Target, a phage protein (possibly a single domain of it): MAKYRKKPVEVEAFLFDVDPAPDWFIEKTNSREIVLGYEMDSVFCLIPTLEGQMYGSAGDYIIKGIQGEIYPCKADIFEATYEKVE

Starting binder, a nanobody (VHH): QVQLQESGGGLVQAGGSLRLSCAASGNPLILYALGWYRQAPGKEREFVAAINRGGLTKYADSVKGRFTISRDNAKNTVYLQMNSLKPEDTAVYYCASVTIGYWGQGTQVTVSS

Computed backbone of the complex, before any changes:
């Protein structure tokens, strides 16, 4: 069995409902491809992906992958698996 | 219509303090996460601080320990307390919704040495 190592990649991401939303996210919310909603004390987003619709909560990271795919990621998972490059 | 009304800007000497206010109204989404950006002449607009409706805050490294963001949800108002001001803090300060990309008109802050 062959072993593989994943190539390192850099992605764009922001902390939903905390960081300023980048233009690539705002474009999708303006077009309603990404749906914004709210409940009591928080906002959420519904993000279409090839694997189905995904739910992003306040405090999740929203990631733009290297092929332009957009998806949410829980903050603890993101912080365990990504590091900030500068 | 969405309305963001900044106030509290002005001229202050280095080491001084100012408190900015931003009253928000309109679209319910604007009332959730609010923040402050600033833009000095010839520079890109930069993030300063944000606070969501639940009280979670985030600060730019350049202002941590000197600036404090807070909010009064009953008044839909966000405040930026700016202490220990430096000439480098001179800029137009914009209130913004970080969720929907809405910006206020801005208020000038000038810090003299």
């Amino acid at each position: 069995m062959a072993k593989y190592r994943k190539k390192p990649v850099e992605v764009e991401a922001f902390l939903f409902d905390v960081d300023p939303a980048p233009d690539w996210f705002i474009e999708k919310t303006n077009s309603r491809e990404i749906v914004l909603g709210y409940e009591m004390d928080s906002v959420f987003c519904l993000i279409p992906t090839l694997e189905g619709q995904m739910y992003g909560s306040a405090g999740d990271y929203i990631i733009k992958g290297i092929q332009g795919e957009i998806y949410p990621c829980k903050a603890d998972i993101f912080e365990a698996t990504y590091e900030k490059v500068e | 219509q969405v309305q963001l009304q900044e106030s509290g800007g002005g001229l202050v000497q280095a080491g001084g303090s100012l408190r900015l206010s931003c009253a928000a109204s309109g679209n319910p989404l604007i009332l959730y996460a609010l923040g402050w950006y600033r833009q000095a002449p010839g520079k890109e607009r930069e993030f300063v601080a944000a606070i969501n409706r639940g009280g979670l805050t985030k600060y730019a490294d350049s202002v941590k320990g000197r600036f404090t963001i807070s909010r009064d949800n009953a008044k839909n108002t966000v405040y930026l307390q700016m202490n220990s001001l430096k000439p480098e803090d001179t800029a137009v300060y914009y209130c913004a919704s970080v969720t929907i990309g809405y910006w206020g008109q801005g208020t000038q802050v000038t810090v003299s040495s």

The site on the target takes in helix residues F25, I26, T29 and N30, strand residues F14, L36, G37, Y38, V43 and F44, and the loop from F16 to A21, where hydrophobic side chains alternate with the acidic D17 and D19. Residues are numbered sequentially along each chain, without an antibody scheme.

All structures here are computed, as is every verdict on whether binding rises, falls or holds; nothing is measured. Each step mutates the incumbent, the best design so far, and is compared with it. The starting nanobody cannot be placed reliably on the target.

The first step is T99V in CDR3, where the threonine has no assignable contacts. The mutation is predicted to be neutral and is not kept. Replacing the hydroxyl with a methyl leaves the pose as uncertain as before.

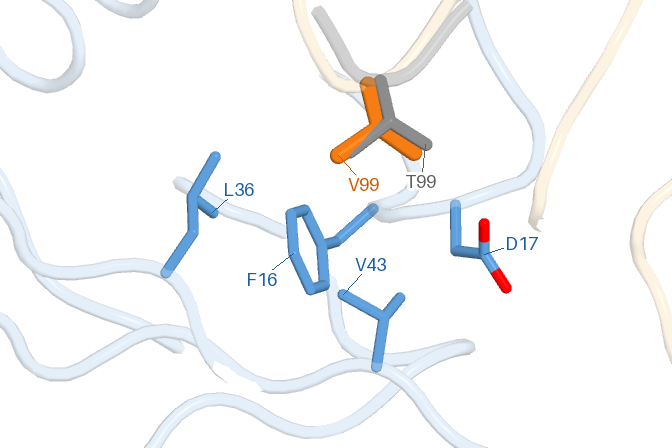
T99V near target F16, D17, L36 and V43, with the old side chain in gray, the new one in orange and target residues in blue. Throughout, dashed lines are the polar contacts of just the one model drawn; only those that persist from model to model count as bonds in the text.

P28I replaces a CDR1 proline, also without known partners. Computed binding stays about level, and the starting design remains the incumbent. Isoleucine frees the backbone from the proline ring, but no dependable pose emerges.

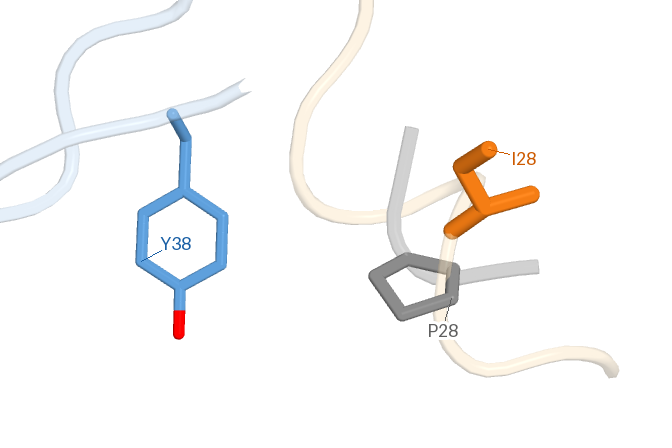
P28I beside target Y38.

V98Y puts an aromatic ring in place of a CDR3 valine with no defined contacts. This is predicted to be neutral and is set aside. The tyrosine does rest against target P20, but that contact brings no evident benefit.

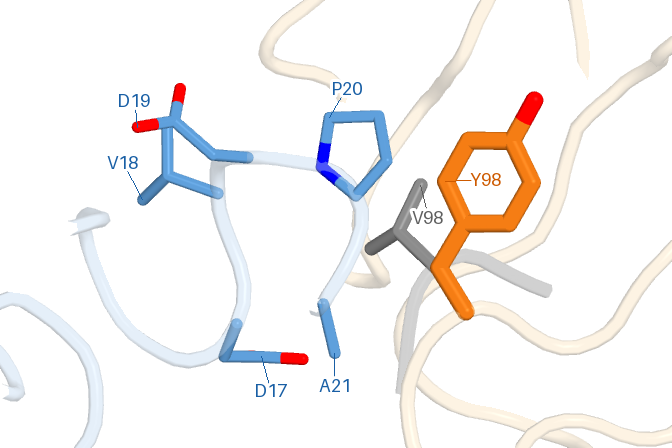
V98Y with the target loop from D17 to A21.

L56G removes the side chain of a CDR2 leucine whose partners are unknown. It is predicted to weaken binding and is dropped. With the pose still unresolved, no contact explains the loss, although glycine generally offers less surface to bury and makes a loop more flexible.

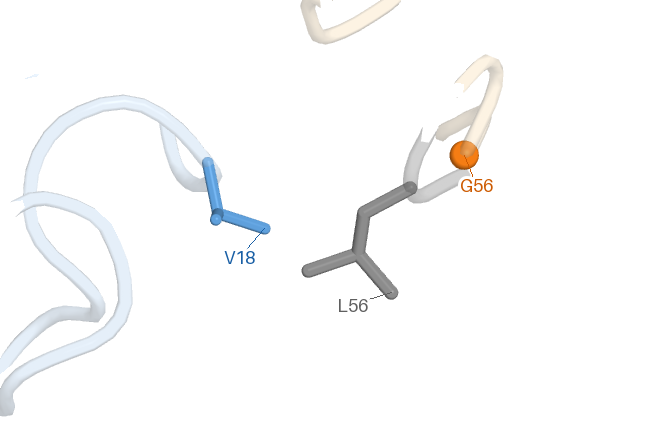
L56G near target V18.

K58F exchanges a CDR2 lysine, likewise unplaced, for a hydrophobic ring. Computed binding goes down, so the lysine stays. Neither design docks convincingly, which leaves the cause open.

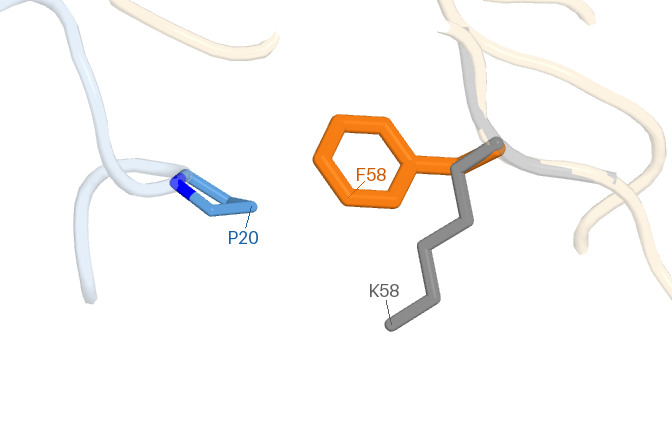
K58F near target P20, with the old binder overlaid on the new pose.

L29F enlarges a CDR1 leucine that has no established contacts. Predicted binding is essentially unchanged, and the mutation is not retained. The ring lies against target L36, G37, Y38 and V43, yet reaching this patch from position 29 is apparently not enough.

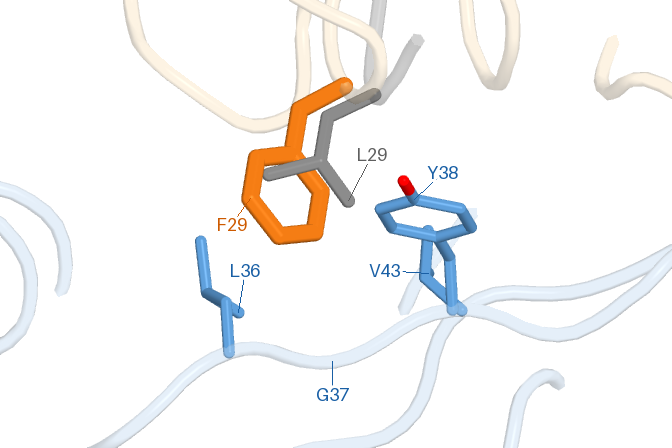
L29F with target L36, G37, Y38 and V43.

G54D+K58Y alters two CDR2 residues, neither with known partners. The pair is predicted to be deleterious and is discarded. The pose remains uncertain and the effects cannot be separated, though an aromatic residue at 58 has now appeared in two setbacks.

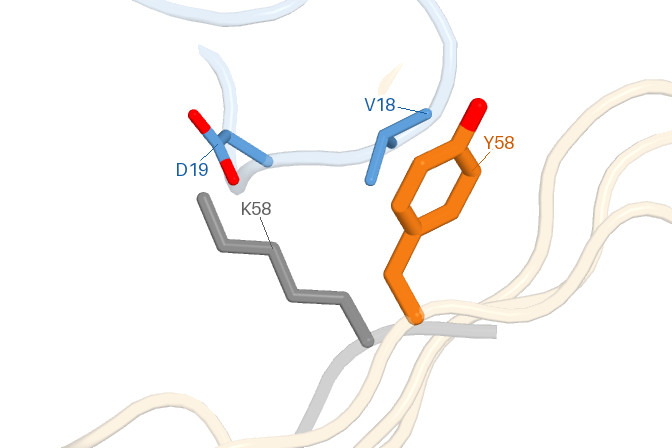
K58Y near target V18 and D19.

V98I adds a single carbon to the unplaced CDR3 valine. It is predicted to boost binding, and this design becomes the incumbent. I98 nestles against target V18, D19 and P20 and forms a backbone-to-backbone hydrogen bond with A21. A branched aliphatic chain seems to fit this loop better than the bulkier tyrosine, while reaching further than valine.

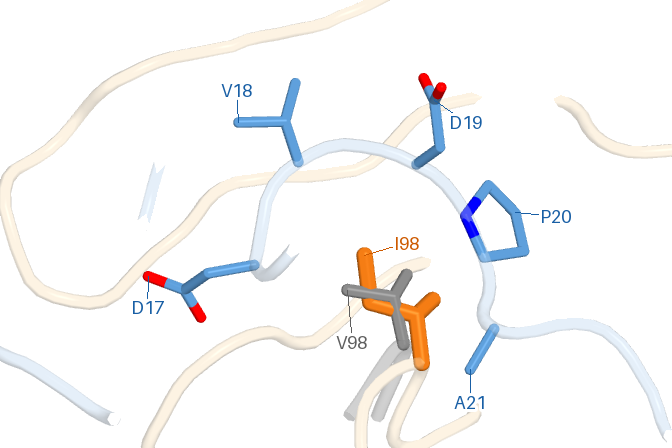
V98I with target residues D17 to A21.

T99L changes a threonine that now grazes target D17, A21, I26 and L36. The mutation is predicted to be neutral, and T99 stays. Leucine makes hydrophobic contact with target F16 and V43, with no net advantage in this background.

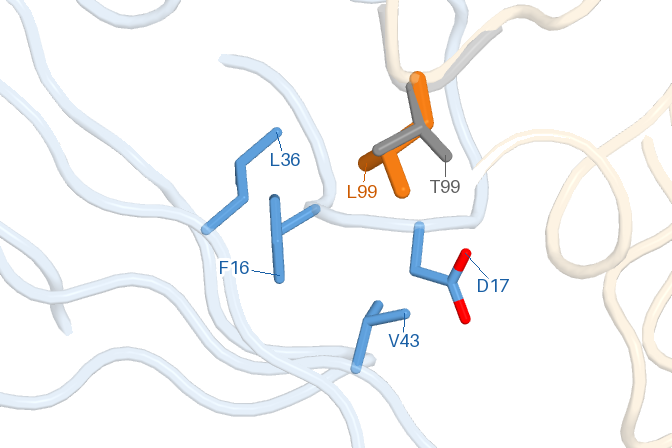
T99L among target F16, D17, L36 and V43.

N52H replaces a CDR2 asparagine in light contact with target D17 and V18. Computed binding goes down sharply, and the mutation is rejected. The nanobody no longer has a reliable pose. The imidazole may be too large for a spot this close to the target loop, or unable to present its polar atoms as the amide does.

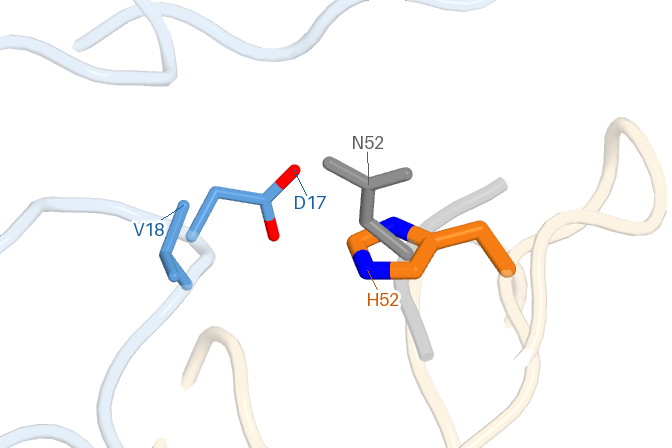
N52H beside target D17 and V18.

A33R lengthens a CDR1 alanine that sits against target D17. It is predicted to weaken binding severely, so alanine is retained. Again the pose dissolves. Arginine might seem a natural partner for aspartate, but where a methyl group already touches the target there is probably no room for it.

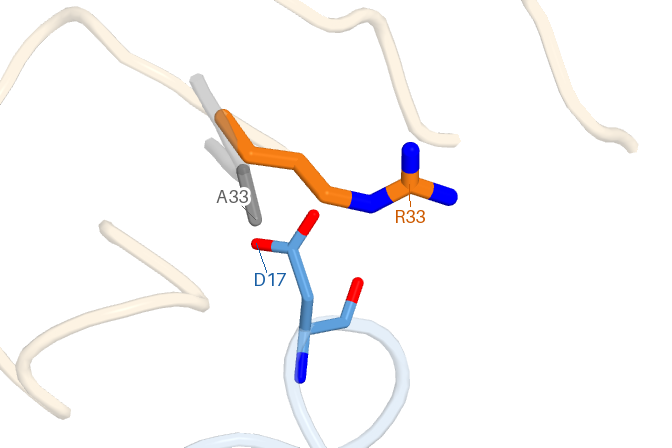
A33R next to target D17.

Y32F+K58N changes both CDR1 and CDR2. Y32 lies against target Y38, D41, S42 and V43 and hydrogen-bonds to the backbone of M40, while K58 contacts target V18 and D19, forming a salt bridge with the latter. Together they are predicted to be beneficial, and both carry forward. F32 keeps the packing without the hydrogen bond, and N58 hydrogen-bonds to target D19 and the backbone of V18. Binder Y37 loses contact with target P20. A short amide may suit the loop better than lysine or the rings tried at 58, but either mutation could account for the gain.

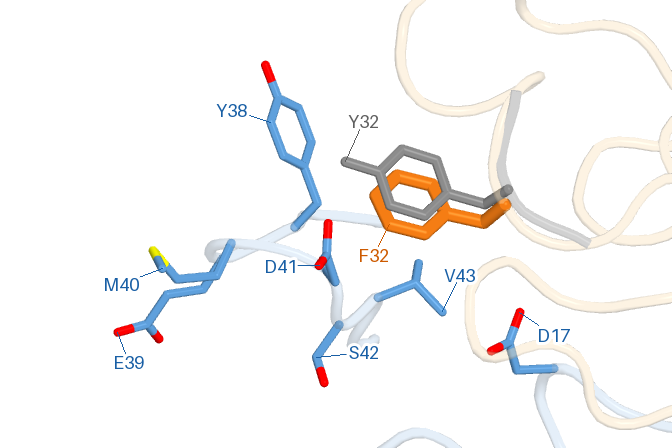
Y32F with target D17 and the stretch from Y38 to V43.

G101D adds an acidic side chain to a CDR3 glycine that brushes target I26. Computed binding goes up, and D101 joins the incumbent. The aspartate only skims target I26 and N30, which hardly explains the result; it may help by restricting the conformation of CDR3.

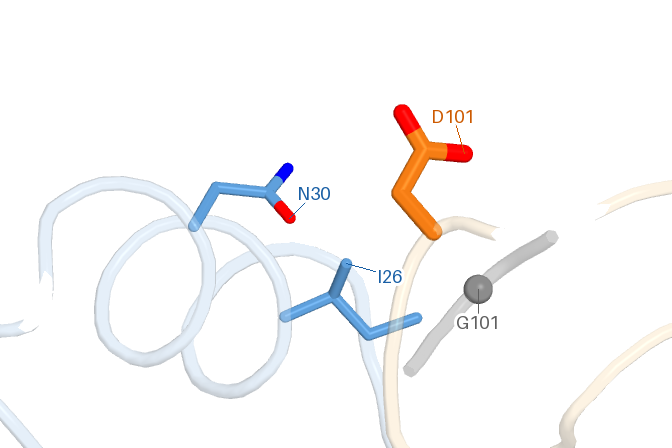
G101D near target I26 and N30.

P28F+L31H changes two CDR1 residues: P28 rests on target Y38, and L31 has no consistent partner. The pair is predicted to strengthen binding and is adopted. F28 covers target L36 and Y38, and H31 also meets Y38. Backbone hydrogen bonds appear from binder N27 to target Y38 and from binder T99 to target T29, while binder R53 leaves target D41. Gathering rings around Y38 plausibly seats CDR1 more snugly, though neither mutation is tested alone.

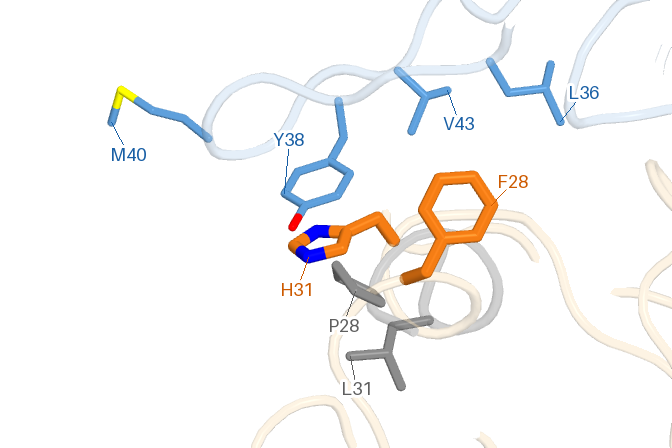
L31H and P28F with target L36, Y38, M40 and V43, the old binder overlaid on the new pose.

F32D+L56I replaces a phenylalanine now lying on target L36, G37 and V43 and a leucine lying on target V18. This is predicted to diminish binding greatly, and neither is kept. I56 still contacts V18, but D32 only grazes target D17 and V43. The backbone hydrogen bonds of binder N27 and T99 vanish, and new contacts from binder R53, I98 and T99 do not compensate. The likelier culprit is F32D, which strips a ring from a hydrophobic patch and puts a negative charge near D17.

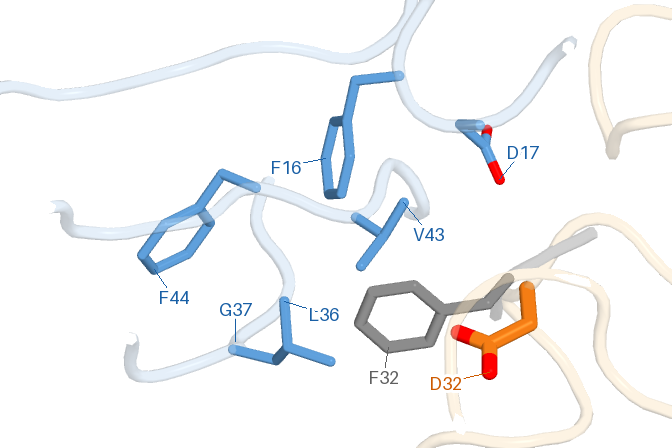
F32D among target F16, D17, L36, G37, V43 and F44.

F28Y+L56K modifies the ring on target L36 and Y38 and the leucine on target V18. Computed binding holds about steady, and the incumbent stands. Y28 keeps Y38 but loses L36, while K56 still leans on V18, presumably through its aliphatic stem. Both positions seem to tolerate a polar tip, unless opposing effects cancel.

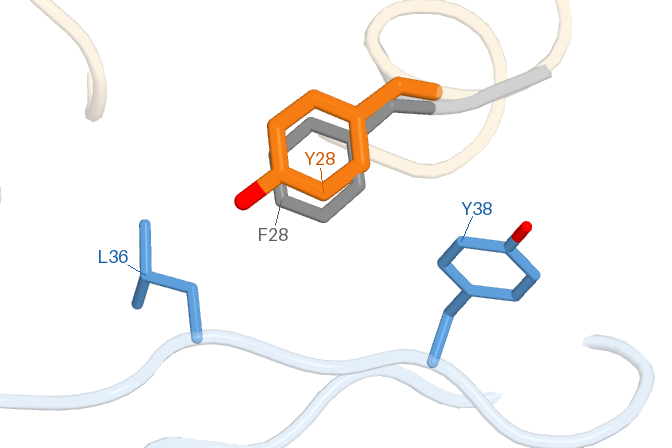
F28Y with target L36 and Y38.

G54R places a long basic side chain on a CDR2 glycine with no persistent target contact. It is predicted to be neutral and is left out. The arginine makes only glancing contact with target D41, suggesting a peripheral position where an opposite charge adds little.

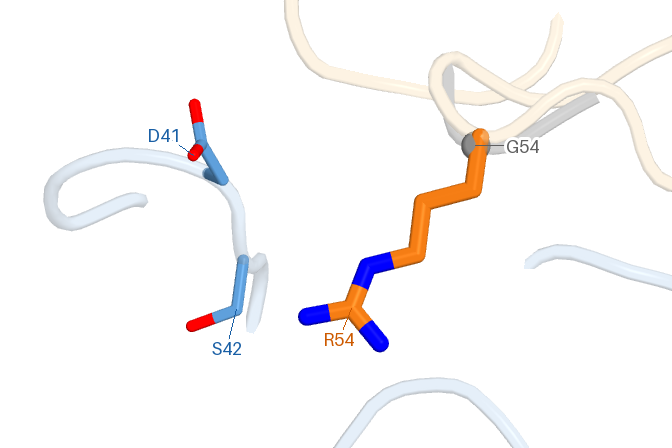
G54R near target D41 and S42.

T99L is tried again, now that the threonine contacts target L36 and hydrogen-bonds through its backbone to target T29. Here it is predicted to boost binding, and it enters the incumbent. L99 keeps that bond and fits against target F16, D17 and L36. Binder I98 gains contact with target V18, and binder I100 with target T29. The mutations adopted since the earlier attempt may have positioned CDR3 so that leucine fills this space productively.

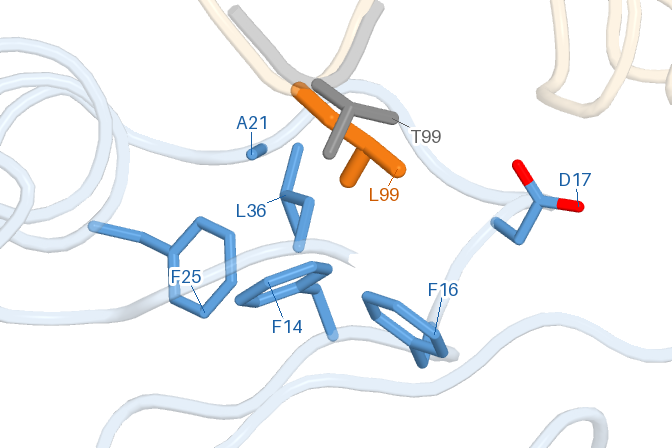
T99L among target F14, F16, D17, A21, F25 and L36.

F32W+D101N enlarges the ring on target L36, G37 and V43 and removes the charge from D101, whose backbone now hydrogen-bonds to target N30. The pair is predicted to be strongly deleterious and is discarded. W32 additionally reaches target F16, but N101 loses the N30 bond and merely brushes target I26. Binder N58 loses its bond to the target V18 backbone, and binder L99 and I100 lose target L36 and T29, respectively. The indole may wedge the surfaces apart, or the aspartate may be needed to hold CDR3; this step cannot distinguish the two.

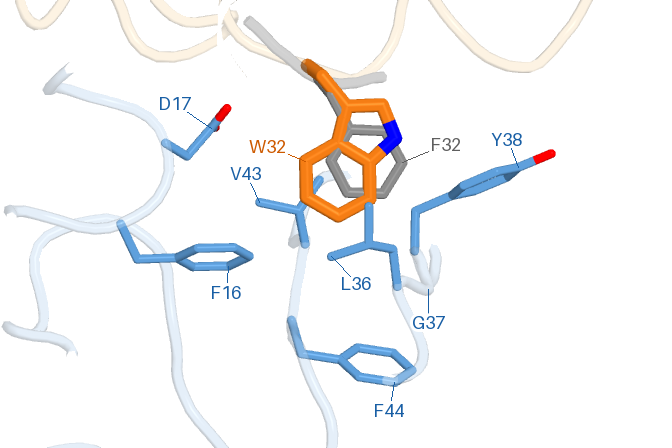
F32W with target F16, D17, L36, G37, Y38, V43 and F44.

The best design carries P28F+L31H+Y32F+K58N+V98I+T99L+G101D. It has a confidently modelled interface and is predicted to bind far better than the starting nanobody.

Its sequence: QVQLQESGGGLVQAGGSLRLSCAASGNFLIHFALGWYRQAPGKEREFVAAINRGGLTNYADSVKGRFTISRDNAKNTVYLQMNSLKPEDTAVYYCASILIDYWGQGTQVTVSS

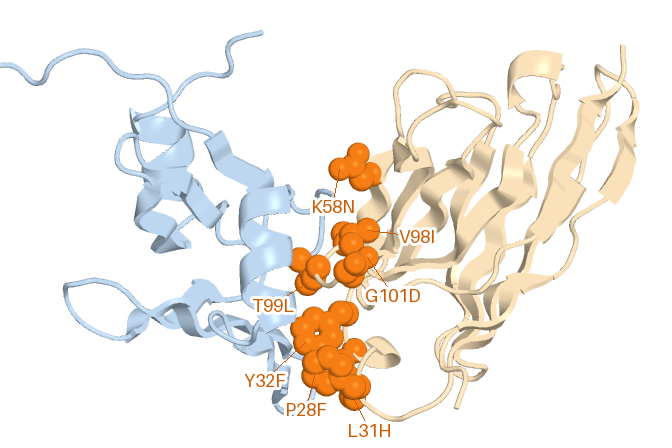
The whole final complex, with the target in pale blue, the binder in pale orange and side chains that differ from the start as orange spheres.

Against this target, the predictions favor rings in CDR1 and medium-sized aliphatic side chains in CDR3. Binder F28 and H31 gather around target Y38, and F32 covers target L36, G37 and V43, although the gains involving them all come from paired mutations. The clearest individual support is for isoleucine at 98, on target V18 and P20; leucine at 99, on target F16, D17 and L36, once the rest of the interface is in place; and aspartate at 101, near target N30. Binder I100 adds packing on target T29 and L36, and framework F47 on target P20.

Along the target's D17 to D19 stretch, the models prefer compact residues: alanine at binder position 33, and hydrogen-bonding asparagines at 52 and 58. Position 56, over target V18, appears to need a side chain with some aliphatic length, while arginine at 54 adds nothing evident. The predictions argue against extra bulk at 33 or 52, glycine at 56 and aromatics at 58. With less certainty, since each came paired with another mutation, they also disfavor aspartate or tryptophan at 32 and asparagine at 101.